The target was a bacterial DNA-binding transcriptional regulator of the XRE family.

Target sequence: MPTENKSNGSGRRAKASAGGSEAIYNRIAVLRAERGVSRRALAEALGVHYQTVGYLERGEYSPSLHLAMRIARYFEVPVEVVFSTEPFPRIGQ

Starting minibinder sequence: SMLKRKVLRIIKFIKDNPGGPKVFEILDVALARIKKSISKEMHAELKSRSQALEKGGPTDAEMLAFLDDLEKVVEAMPN

Modelled complex:
């Protein structure tokens, strides 16, 4: 099977853009679990559809800076606790 | 009992969507929170089982079976 290959149109361009590890990692699902917050409750607080929260949690959608700051404000933590350009360390190592 | 209640809530969160995002990171939180409340041996066993599940790519049924066992351990902890 082809990789996500170069296939889609700007596949090569996308790879080049992501070659520097441009992905944004997040702990939204972890924070929701810790606080017992449903996806719908978070979406309502943020003024987005609950599907958008799902996309955010899976890393399928990078939020604007403003949205990222609002999410951090909702959880009452600094933005770097919620989002990072580096993978979050695993707990309990 | 606040510890028990909070950890049981996390377990329920995962049980509601065992294939959801970050499940093993969420399990890490739960396991870390109970570490001092259970034996070192039991904690190591639960951690090992969690890591094995993560490596093996578990079915929902396998996750739920593990979560049921974890829930029993947490319920047996002192208040």
């Amino acid at each position: 099977m082809p990789t996500e290959n170069k296939s889609n149109g700007s596949g090569r361009r996308a790879k080049a853009s992501a070659g520097g590890s441009e992905a944004i990692y997040n702990r939204i699902a972890v924070l929701r679990a810790e606080r017992g917050v449903s996806r719908r409750a978070l979406a309502e607080a943020l003024g987005v559809h609950y599907q958008t929260v799902g996309y955010l949690e899976r890393g399928e959608y990078s939020p604007s800076l403003h949205l990222a700051m609002r999410i951090a404000r909702y959880f009452e933590v600094p933005v770097e606790v919620v989002f990072s350009t580096e993978p979050f360390p695993r707990i309990g190592q | 009992s606040m510890l028990k209640r909070k950890v049981l809530r996390i377990i329920k969160f995962i049980k509601d969507n065992p294939g959801g995002p970050k499940v093993f990171e969420i399990l890490d939180v739960a396991l870390a929170r109970i570490k001092k409340s259970i034996s070192k041996e039991m904690h190591a066993e639960l951690k090992s089982r969690s890591q094995a599940l993560e490596k093996g790519g578990p079915t929902d049924a396998e996750m739920l079976a593990f979560l049921d066992d974890l829930e029993k351990v947490v319920e047996a902890m002192p208040n």

All structures and binding effects described here were predicted by computation, and none was measured.

The first variant combined P21K, in a binder loop, with F24E, in helix 2, and was predicted to bind far more weakly than the starting design. Pro21 had rested against the target's Glu57 and Arg58, while Phe24 only grazed target Arg90. The variant could not be placed reliably on the target. Trading a rigid proline for a flexible cation beside an arginine may have been costly, but the effects of the two swaps could not be separated. The starting design remained the incumbent.

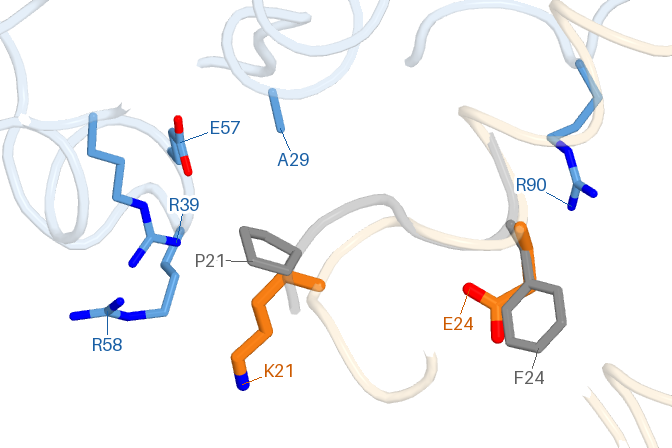
P21K and F24E, with old side chains in gray, new ones in orange, and target residues, including Glu57, Arg58 and Arg90, in blue. These views use one predicted model apiece and draw its polar contacts as dashes; the description keeps to bonds found in a majority of the models.

With R9Q in helix 1 and K36N in helix 2, predicted affinity was higher. Binder Arg9 had only brushed target residues Glu34 to Gly36, whereas Gln9 hydrogen-bonded to the backbone of Ala33 and Glu34 and lay against Gly36. A neutral amide suits the backbone groups exposed where a target helix ends. Binder position 36 made no lasting contact before or after, so Gln9 was the more visible explanation, though it was not tested alone. Both swaps were carried forward.

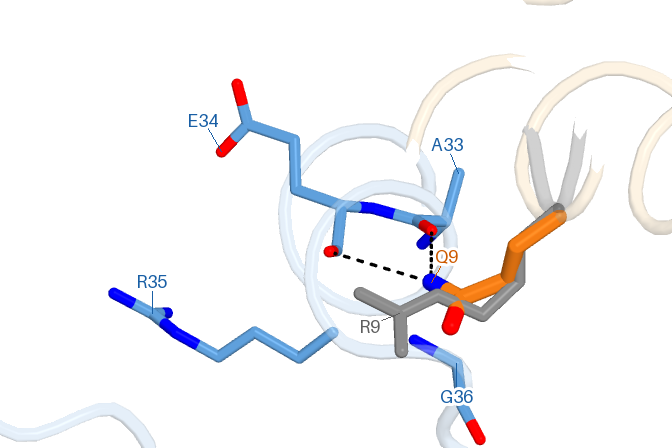
R9Q beside target Ala33, Glu34, Arg35 and Gly36.

Pairing F24D with E54F, in helix 3, lowered predicted affinity relative to the new incumbent. Binder Glu54 had formed a salt bridge with target Arg90, and phenylalanine offered no steady contact in its place, while Asp24 stayed as peripheral as Phe24. Binder Glu25 also left Arg90 for a salt bridge with target Arg27, and binder Val29 gained contact with target Ile91. These gains apparently did not repay the losses around Arg90, and the variant was set aside.

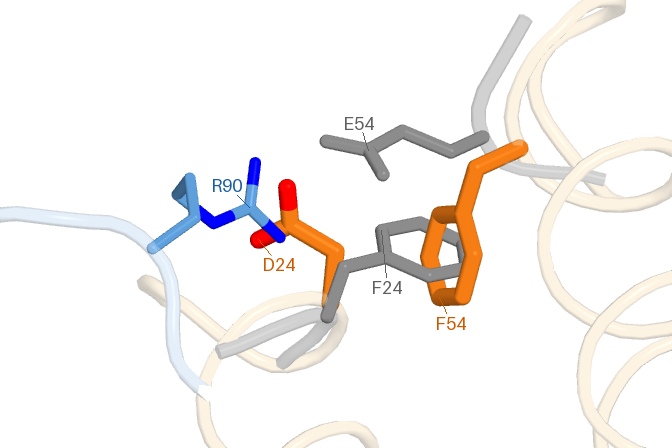
F24D and E54F with target Arg90.

The single swap I26L, in helix 2, gave a much lower predicted affinity. Ile26 had sat on a hydrophobic patch formed by the target's Ala29, Val30 and Ala33, and with leucine no dependable binding mode emerged. The two side chains match in size but branch at different carbons, which suggested that this patch selects for shape as well as hydrophobicity. Ile26 stayed.

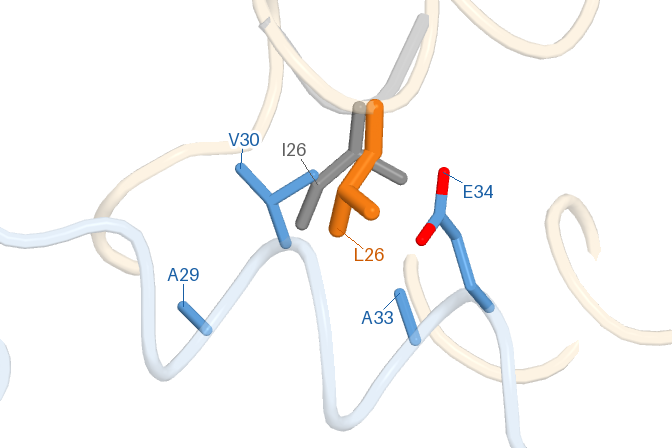
I26L laid onto the earlier design's pose, with target Ala29, Val30, Ala33 and Glu34.

A variant carrying F24V and E54F was predicted to bind much more weakly than the incumbent. Its position on the target was uncertain, so no new contacts could be read. As in the earlier variant with Phe54, the carboxylate that paired with target Arg90 was gone, a plausible shared cause, although the different swap at position 24 may have affected the size of the loss. Neither swap was kept.

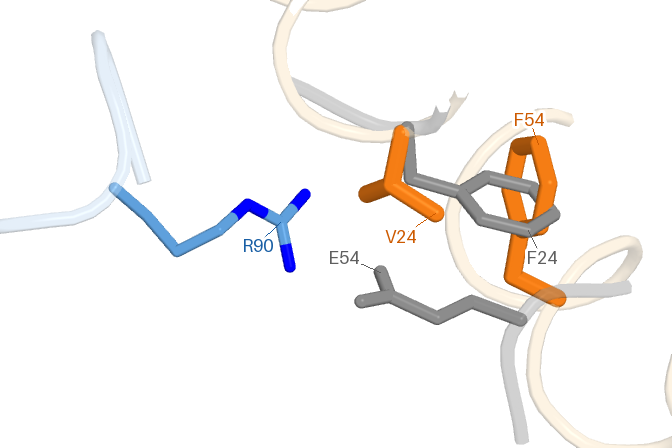
F24V and E54F with target Arg90.

For E25Y, in helix 2, predicted affinity was far lower. Binder Glu25 had lain against target Arg90, putting an acidic group near that positive charge even without a salt bridge. The tyrosine variant had no well-defined bound arrangement and was dropped. Either the bulk of the ring or the loss of charge could have been responsible.

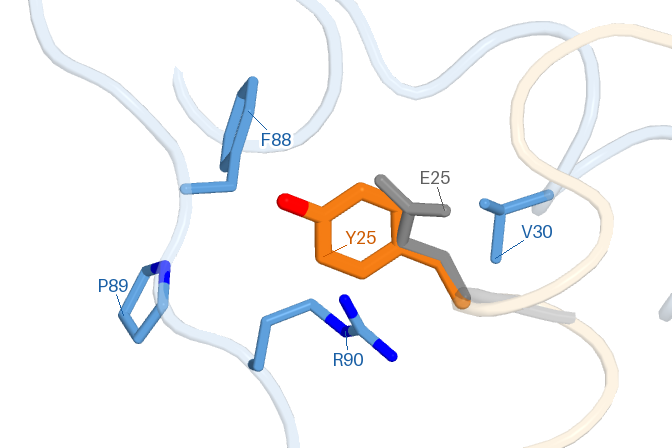
E25Y superimposed on the earlier design's pose, near target Val30, Phe88, Pro89 and Arg90.

K22Y in the loop and K47M in helix 3 came next, and together they lowered predicted affinity sharply. Binder Lys22 had leaned on target Ala29 and Val30, while binder Lys47 only skimmed Ile91 and Gly92 in the target's tail. No trustworthy complex was obtained. A broad aromatic ring may have fitted poorly where the slender lysine had lain, but a contribution from Met47 could not be excluded. The incumbent stood.

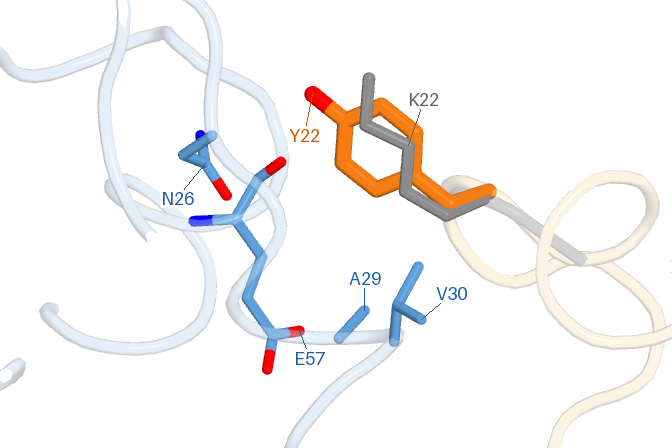
K22Y placed on the earlier design's pose, with target Asn26, Ala29, Val30 and Glu57.

The variant with F13Y, in helix 1, and E54V was predicted to bind far more weakly. Binder Phe13 had packed against target Arg32 and Ala33, and tyrosine added a hydroxyl that would need a partner if buried. Valine, meanwhile, could not replace Glu54 in the salt bridge to target Arg90. With no reliable placement to inspect, either swap could have explained the loss, and both were discarded.

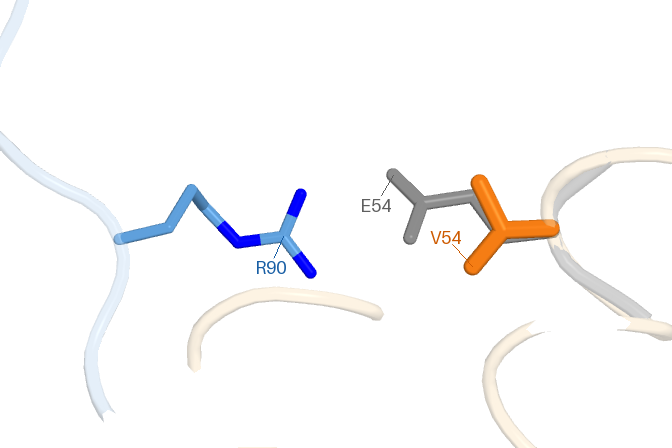
E54V overlaid on the earlier design's pose, beside target Arg90.

L31H, a lone swap in helix 2, raised predicted affinity. Neither leucine nor histidine made steady contact with the target, but nearby binder Asp28 gained a hydrogen bond to the backbone of target Ile91. The benefit was therefore probably indirect, perhaps a small change in how helix 2 met the target's tail, although the contacts did not reveal how. This variant became the incumbent.

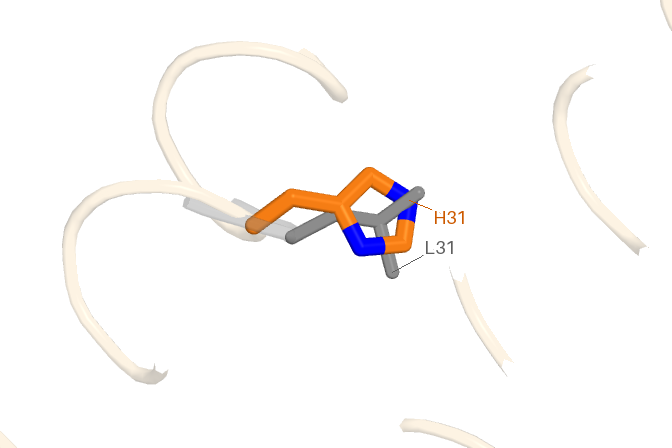
L31H on the binder, with no target residue close enough to be drawn.

When K22Q and F24Y were introduced together, the design was predicted to bind far more tightly. Gln22 kept the lysine's contacts with target Ala29 and Val30 and added one with Arg27. It also hydrogen-bonded to the target backbone at Asn26, Ala29, Val30 and Glu57, and to the side chain of Asn26. An amide both donates and accepts hydrogen bonds, whereas lysine's ammonium group only donates, which may explain why glutamine suited this backbone-lined site. Tyr24, like Phe24, scarcely reached target Arg90, so the contacts pointed to Gln22 without isolating it. Both swaps entered the incumbent.

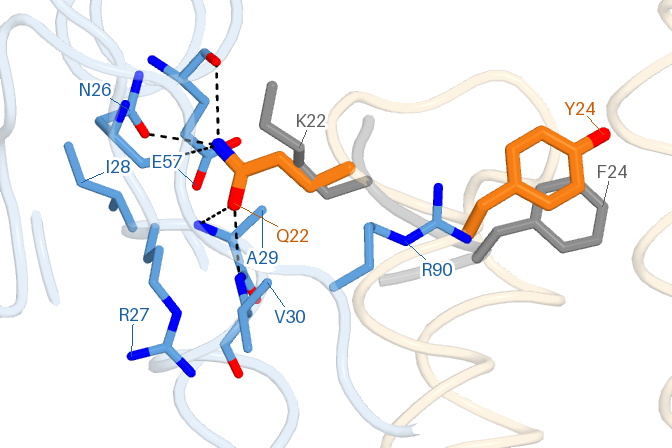
K22Q and F24Y with target Asn26 to Val30, Glu57 and Arg90.

Combining Q9S with I26F made predicted affinity much lower. By this stage binder Gln9 retained only its packing against target Gly36, while binder Ile26 still covered Ala29, Val30 and Ala33. The variant found no convincing position and was not retained. Serine may have been too short to reach Gly36, but the earlier leucine result made a poor fit of the larger Phe26 a reasonable suspicion.

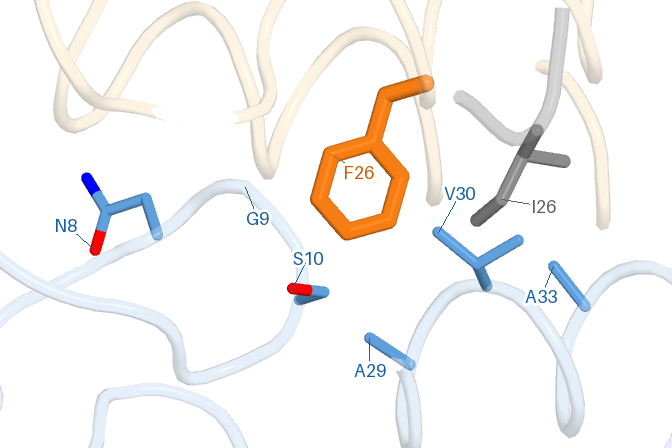
I26F with target Ala29, Val30 and Ala33, along with Asn8 to Ser10.

Y24S with E25Q left predicted affinity about the same. Ser24 remained at the fringe of target Arg90, Gln25 lay against that arginine as glutamate had, and binder Lys47 gained a hydrogen bond to the backbone of target Gly92. A charge at position 25 thus seemed dispensable here, making bulk or shape the likelier trouble with the earlier tyrosine. The incumbent was unchanged.

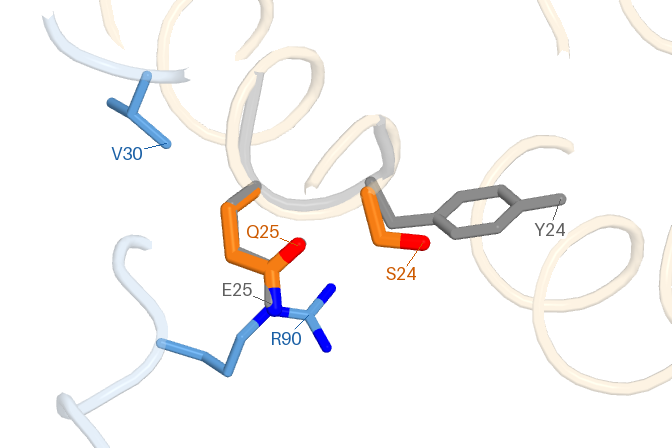
E25Q and Y24S near target Val30 and Arg90.

The reversion Y24F made no appreciable difference to predicted affinity. With or without its hydroxyl, the ring made only glancing contact with target Arg90. Tyr24 was kept, but the comparison separated the two swaps that had arrived together: the large predicted gain from K22Q and F24Y could now be assigned to Gln22.

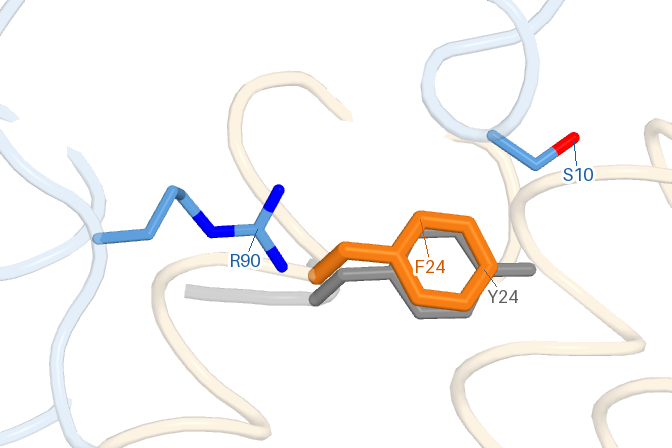
Y24F with target Ser10 and Arg90.

The Q22G variant was predicted to bind more weakly than the incumbent. Removing the side chain erased the glutamine's hydrogen bonds and nearly all its packing, leaving a faint touch on target Val30. This supported the view that the amide anchored the binder loop, though glycine's added flexibility may also have mattered. Gln22 was retained.

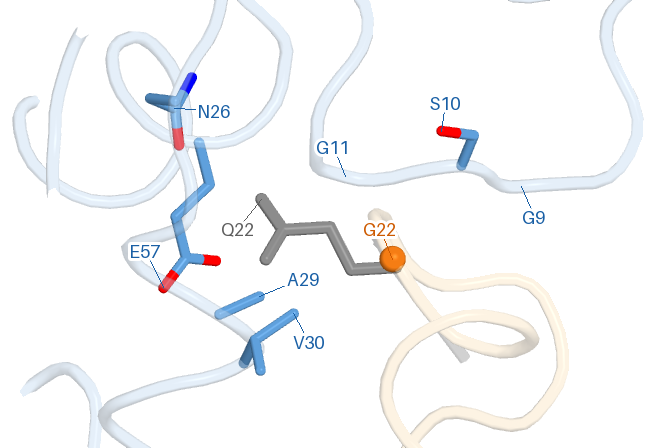
Q22G with target residues including Asn26, Ala29, Val30 and Glu57.

Restoring two starting residues through Q9R and Q22K gave a far lower predicted affinity. Binder Arg9 still met target Gly36 and even hydrogen-bonded to the backbone of Glu34. Binder Lys22 rested on target Ala29 and Val30 but made none of the glutamine's hydrogen bonds. The loss therefore most likely arose at position 22, and neither reversion was adopted.

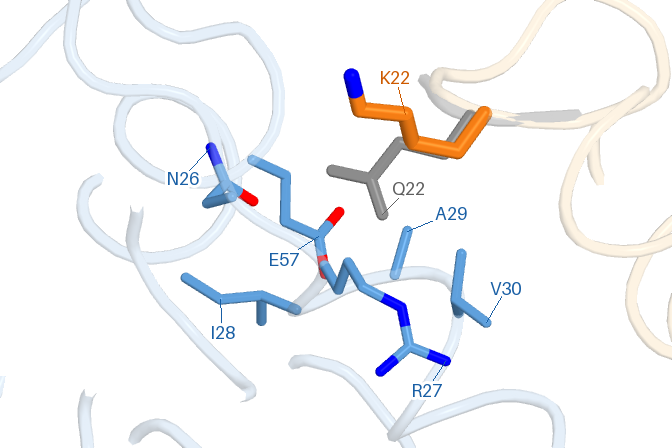
Q22K beside target Asn26 to Val30 and Glu57.

Q22G was then paired with E71Q, in helix 4, and predicted affinity was lower than the incumbent's. Gly22 again hardly reached target Val30, and binder position 71 had no stable target contact as either acid or amide. The result resembled that of Q22G alone, suggesting that the second swap did little. The variant was passed over.

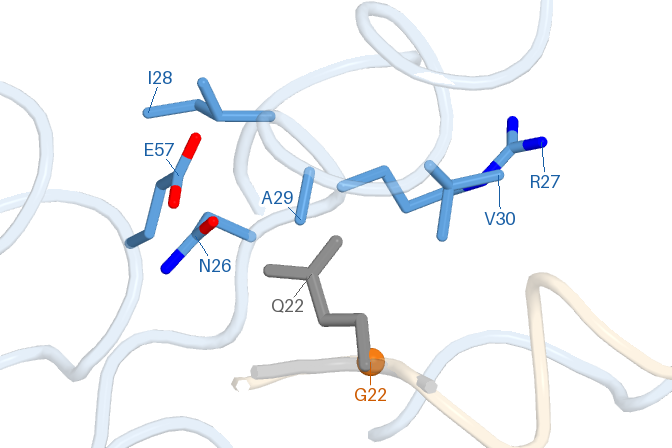
Q22G with target Asn26 to Val30 and Glu57.

After R33L in helix 2 and K47L in helix 3, predicted affinity was essentially unchanged. Binder Arg33 had formed a salt bridge with target Glu34 in the starting design but only grazed it in the incumbent, and Lys47 merely brushed the target's tail from Ile91 to Gln93. Neither leucine held a contact, while binder Lys6 gained a hydrogen bond to the backbone of target Glu34. The two lost charges seemed to contribute little, or else the new bond offset them. The incumbent stayed.

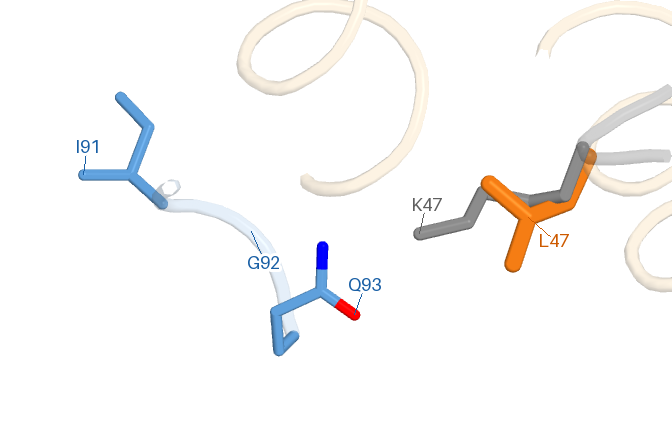
K47L with target Ile91, Gly92 and Gln93.

A variant bearing Q22M and E25Q was predicted to bind much more weakly. Met22 touched target Arg27 and Val30 but formed no hydrogen bonds, while Gln25 preserved the contact with target Arg90. Because E25Q had been tolerated alongside Y24S, methionine was the likelier cause. It has roughly glutamine's reach, and it may have covered polar target groups without satisfying them, whereas glycine could have left them open to water. These swaps were not carried forward.

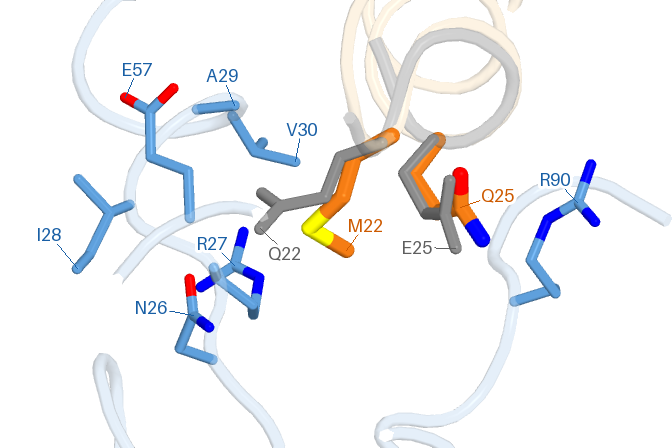
Q22M and E25Q with target Asn26 to Val30, Glu57 and Arg90.

The best design overall carried R9Q, K22Q, F24Y, L31H and K36N. It was predicted to bind far more tightly than the starting design, through a confidently modelled interface.

Final sequence: SMLKRKVLQIIKFIKDNPGGPQVYEILDVAHARIKNSISKEMHAELKSRSQALEKGGPTDAEMLAFLDDLEKVVEAMPN

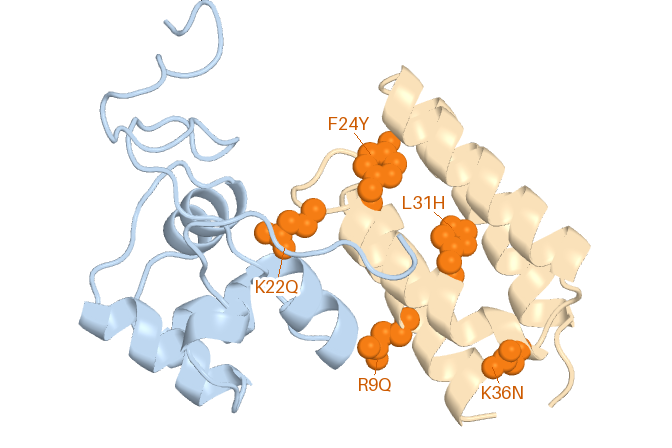
The final complex, with the target in pale blue, the binder in pale orange, and side chains that differ from the start as orange spheres.

Taken together, the predictions favored a binder that engaged both the target helix around Ala29 to Glu34 and the tail around Arg90. At the start of that helix, the clearest preference was for glutamine at binder position 22, whose amide hydrogen-bonded to the target backbone. Along the helix, they favored the branched hydrophobic shape of binder Ile26. Around these, the binder's Phe13 lay on target Arg32 and Ala33, its Val29 on Glu34, its Gln9 on Gly36, and its Pro21 on Glu57 and Arg58, though none of these positions was varied alone.

At the tail, the predictions favored acidic partners for target Arg90, supplied by binder Asp28 and Glu54, with Asp28 also bonding to the backbone of target Ile91. Binder position 25 accepted glutamate or glutamine, and His31 helped without steady contact. Positions 24, 33 and 47 appeared more permissive. The swaps to avoid were glycine, lysine, methionine or tyrosine at 22, leucine and probably phenylalanine at 26, and tyrosine at 25. On the weaker evidence of paired swaps, the predictions also favored leaving Phe13, Pro21 and Glu54 in place.